Engineer: The site on UPF0310 protein FHX73_112749, from Actinomycetes, mixes small alanines and glycines on helices with leucines, histidines, acidic groups and a phenylalanine on a loop. Which side chains let a 91-residue minibinder fit such a varied surface?

The target sequence: MKHWLGVVCREHVERGRRLGIAQLGHGRRPPLARLSAGDWLVYYSPRTRLRDGEPLQAFTALAEVADETIWQADEGDFKPHRRRVHYRPTTDAPIAGLRHALHLTAEPNWGYQLRRGLIELTEGDFALIRAAMTGPTREEPFAHDRT

The starting binder: QDSYEEFIEELKSIVSNSNAQNYESKLVEFFERFRKRLSGRGSKKEVKSELRRAFYAAAYLLGRRLNAESGKIDFEKGESVVKSAEKAASQ

Analyst: Every structure and every change in binding here is computed, and none is measured. Each candidate is compared with the parent, the best design up to that point.

Engineer: Binder S18, in a loop, grazes target F142. True or false: with S18T, the binder is predicted to bind less well than the parent.

Analyst: False; predicted binding is about the same, so the parent stays. T18 makes no lasting contact, suggesting that the serine's touch matters little.

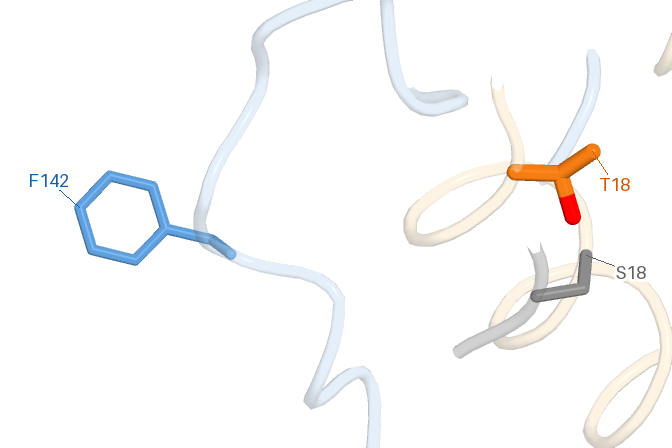
S18T near target F142, with the old side chain gray, the new one orange and target residues blue. In every panel, a dashed line is a polar contact in that particular model; the discussion ignores those that don't recur across predictions.

Engineer: Binder N19, next door, also brushes target F142. What is the net effect of N19F?

Analyst: No net effect is predicted. The new ring finds no steady partner. Binder R64 gains contact with target A132 while binder L66 loses F142, changes that may offset each other.

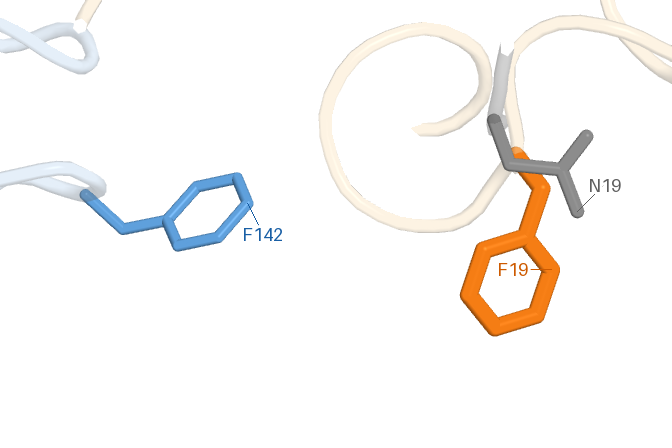
N19F near target F142.

Engineer: Binder I8, on helix 1, rests against target A127 and L128. How would I8W change engagement?

Analyst: It greatly weakens predicted engagement, and no reliable bound arrangement emerges. Tryptophan is probably too bulky where these helices meet.

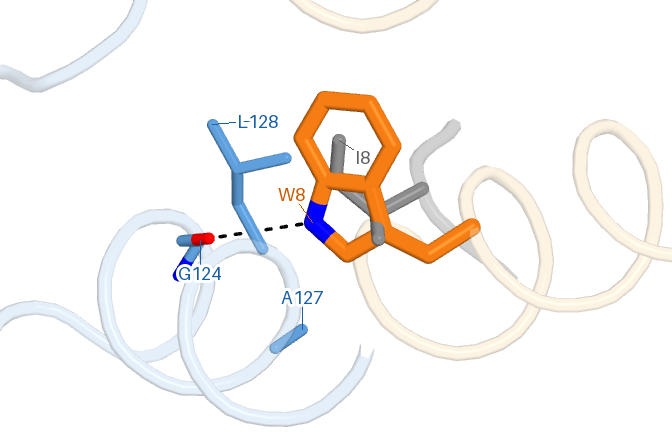
I8W with target G124, A127 and L128.

Engineer: Binder Y56, on helix 3, lies against target H100 and A101. True or false: Y56W lowers predicted binding.

Analyst: False; the modelled binding is about equal, and the swap isn't kept. W56 touches the same residues, so either aromatic ring seems able to cover this patch.

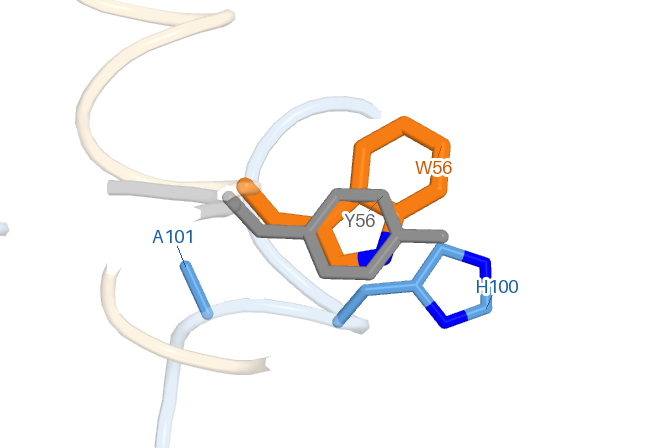
Y56W with target H100 and A101.

Engineer: Binder R65, on helix 3, leans on target F142. What is the net effect of R65F?

Analyst: A net loss in predicted binding. F65 holds no steady contact, despite the chance to pair aromatic rings. A rigid, bulky group may sit poorly beside this loop.

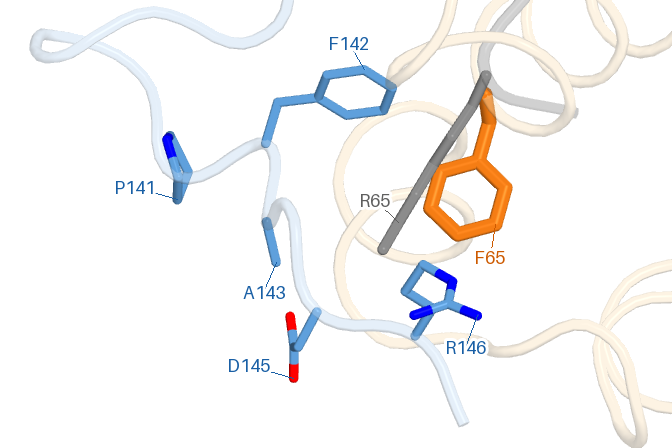
R65F with target P141, F142 and A143.

Engineer: Binder A57, also on helix 3, touches target L128. How would A57Q change engagement?

Analyst: It weakens predicted engagement sharply. The binder sits differently, with Q57 hydrogen-bonding to the backbone of target G124. The original fit likely has no room for a long polar side chain.

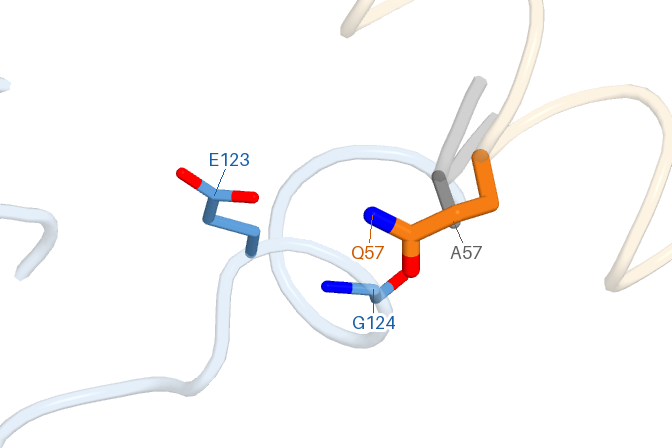
A57Q with target E123 and G124, the old binder laid onto the new pose.

Engineer: Binder R53, on helix 3, lies against target A101 and H103 and hydrogen-bonds to that histidine. True or false: R53F reduces predicted binding.

Analyst: True, and by a lot; the binder has no dependable placement. Phenylalanine offers a nonpolar surface but cannot replace the hydrogen bond, which may explain the loss.

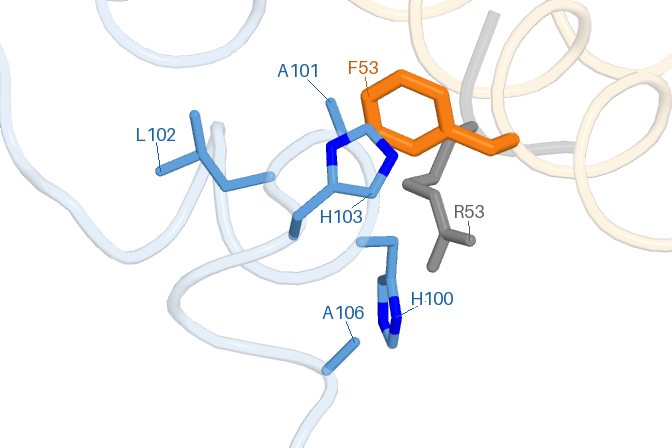
R53F laid onto the parent's pose, with target A101, L102 and H103.

Engineer: Binder E5, on helix 1, sits against target E123, acid beside acid. What is the net effect of E5A?

Analyst: A net gain in predicted binding, so this candidate becomes the parent. A5 still touches E123 but carries no charge. The likely benefit is relief from repulsion with the contact preserved.

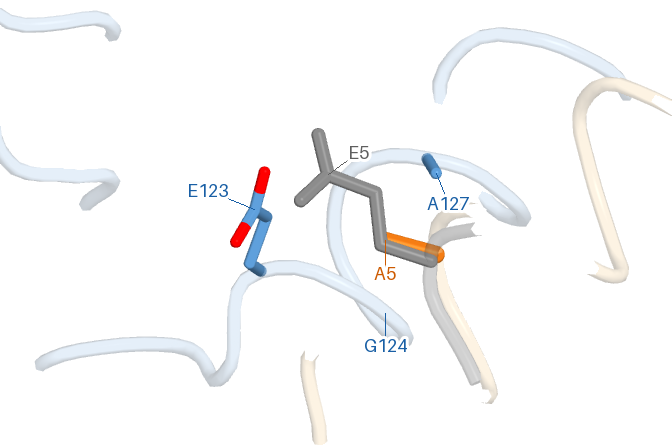
E5A with target E123, G124 and A127.

Engineer: Binder S18 still only skims target F142. How would S18V change engagement?

Analyst: Predicted engagement is essentially unchanged, and serine stays. V18 does settle against F142, but with threonine also neutral, this position seems to have little influence.

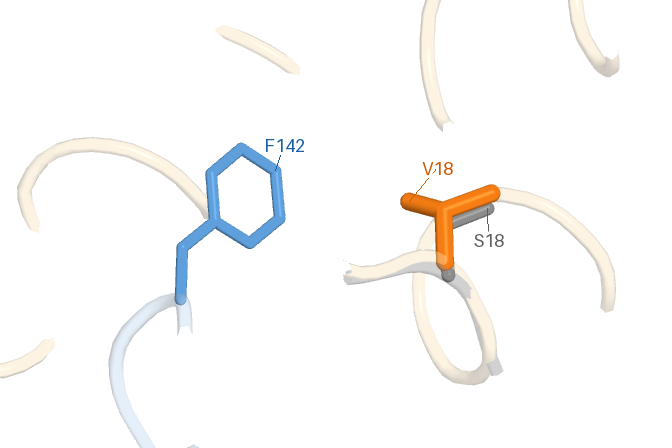
S18V with target F142.

Engineer: In this parent, binder R53 touches target A101, L102 and H103, keeping its hydrogen bond to H103. True or false: R53N leaves a weaker predicted binder.

Analyst: True, far weaker, with no trustworthy bound position. Asparagine can hydrogen-bond, but it is short and neutral. Taken with phenylalanine, this suggests the site needs arginine's combination of reach and a charged, hydrogen-bonding tip.

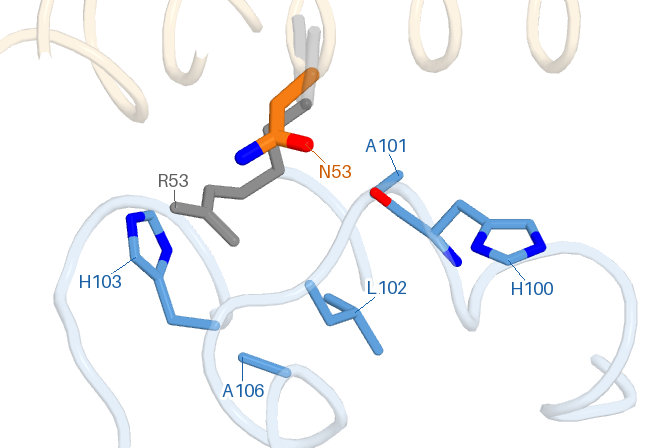
R53N laid onto the parent's pose, with target A101, L102 and H103.

Engineer: Binder R65 now touches target F142 and hydrogen-bonds to the backbone of P141. What is the net effect of R65A?

Analyst: No net effect is predicted, and the parent stays, although A65 makes no lasting contact. Arginine therefore looks dispensable here. The earlier loss probably came from adding phenylalanine, though that was in a different parent.

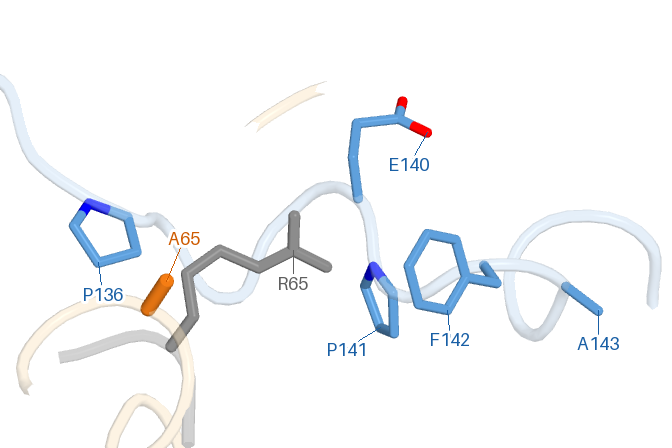
R65A with target P141 and F142.

Engineer: Binder Q1, at the chain's tip, touches target H103 and T122. How would Q1D change engagement?

Analyst: It leaves predicted engagement about where it was. D1 keeps neither contact, and a chain end may be too mobile for them to count for much.

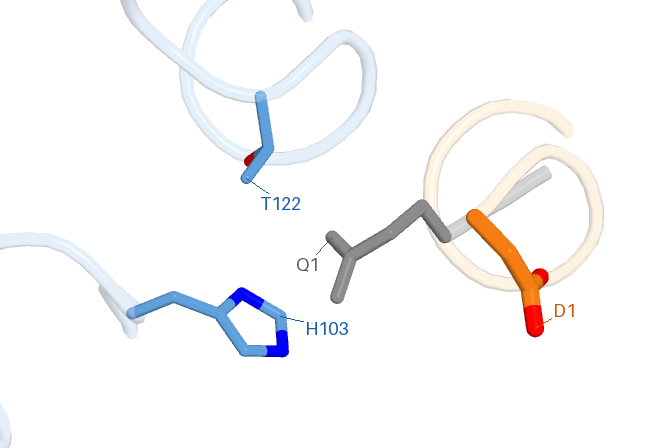
Q1D with target H103 and T122.

Engineer: Binder L61, on helix 3, has only light contact with target L128 and A131. True or false: L61R costs predicted binding.

Analyst: True, heavily, and no convincing complex forms in the prediction. Arginine would probably push a long, charged group into a nonpolar seam. Light contact doesn't mean a position is free to change.

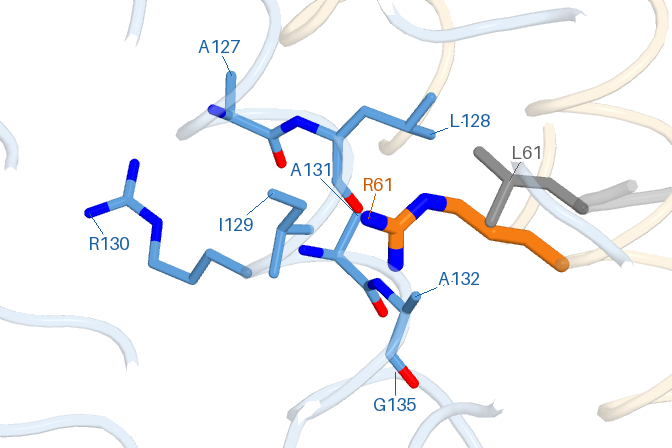
L61R laid onto the parent's pose, with target L128, A131 and A132.

Engineer: Binder V15, on helix 1, just reaches target F142. What is the net effect of V15L?

Analyst: A net gain in predicted binding, making this the new parent. L15 nestles against F142, and binder R65 gains contact and a salt bridge with target E139. Leucine's extra reach plausibly closes a gap beside the ring, and may help position the whole loop.

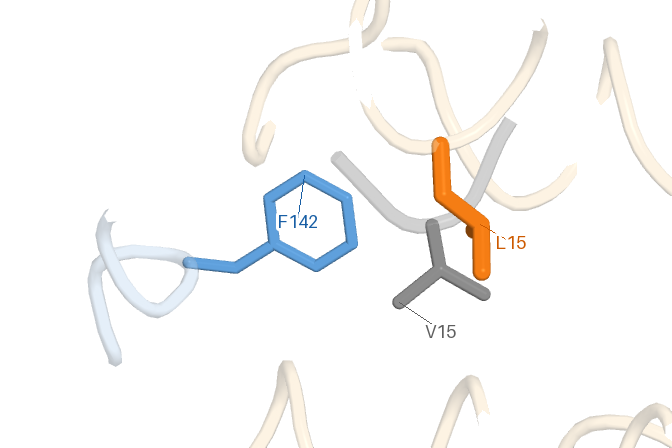
V15L with target F142.

Engineer: Binder R64, on helix 3, hydrogen-bonds to the backbone of target A131 and lies against G135 and P136. How would R64K change engagement?

Analyst: Predicted engagement is about unchanged, so arginine stays. K64 touches target A132 instead, while binder R65 trades its E139 salt bridge for contact with target P141. This edge seems to accept more than one arrangement.

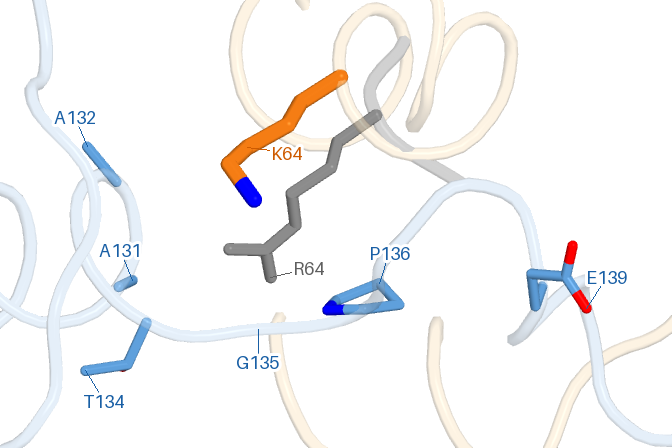
R64K with target A131, A132, G135 and P136.

Engineer: Binder I14, on helix 1, has no steady contact with the target. True or false: I14L lowers predicted binding.

Analyst: False; it is expected to bind about as well, and the parent stands. L14 makes no steady contact either. Binder R64 loses target G135, and binder R65 loses its bridge to target E139. That bridge has vanished again at no clear cost, so contact with F142 is the likelier source of the V15L gain.

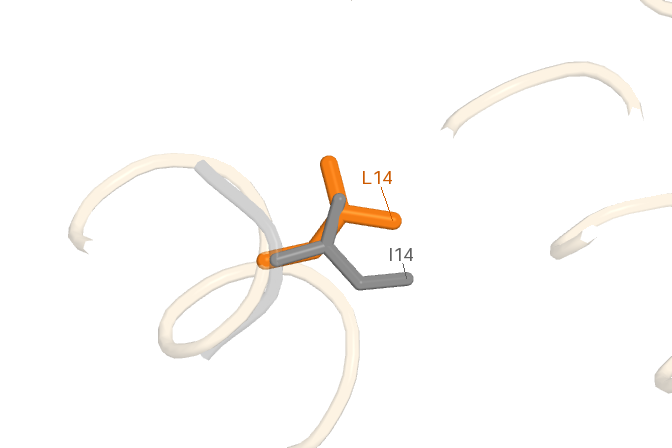
I14L, with no target residue close enough to be drawn.

Engineer: Binder Y60, on helix 3, covers target G97, L98 and A132. What is the net effect of Y60K?

Analyst: A large net loss in predicted binding, with no reliable docking arrangement. A broad ring can lie across these nonpolar residues, whereas lysine likely leaves them uncovered and brings an unpartnered charge.

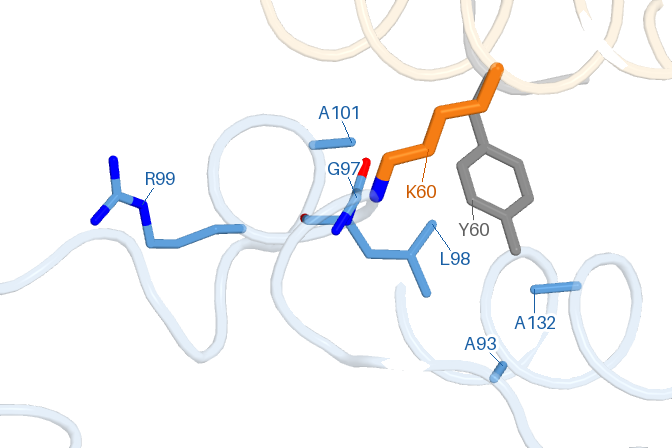
Y60K laid onto the parent's pose, with target G97, L98 and A132.

Engineer: Which design comes out best overall?

Analyst: The one carrying E5A and V15L. It is predicted to bind better than the starting design, and its interface is modelled with confidence.

Its sequence: QDSYAEFIEELKSILSNSNAQNYESKLVEFFERFRKRLSGRGSKKEVKSELRRAFYAAAYLLGRRLNAESGKIDFEKGESVVKSAEKAASQ

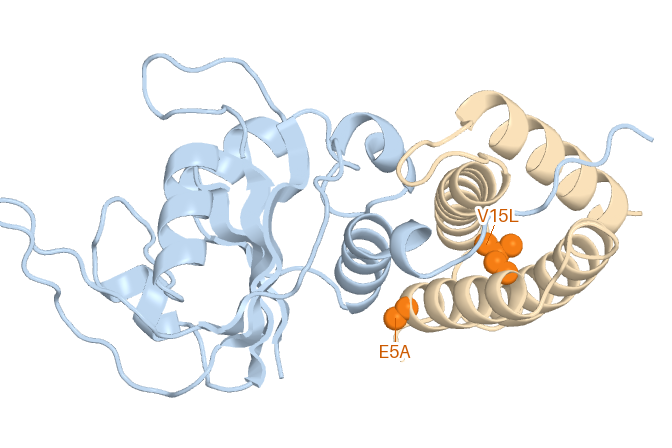
The final complex, target pale blue and binder pale orange, with the side chains that differ from the start as orange spheres.

Engineer: What does this target want from a binder?

Analyst: The predictions favor a close, nonpolar fit against the target's helices. That means binder I8 against target A127 and L128, a small A57 and a nonpolar L61 at L128, and the Y60 ring over G97, L98 and A132. Binder R53 supplies a long, hydrogen-bonding side chain for target H103, and either tyrosine or tryptophan suits binder position 56.

Around that core, they favor uncharged alanine at binder position 5, beside target E123, and leucine at 15 to reach target F142. Binder positions 1, 14, 18, 19 and 64 tolerate the swaps tried. The predictions argue against an acid at 5, added bulk at 8 or 57, positive charge at 60 or 61, phenylalanine at 65, and giving up arginine at 53.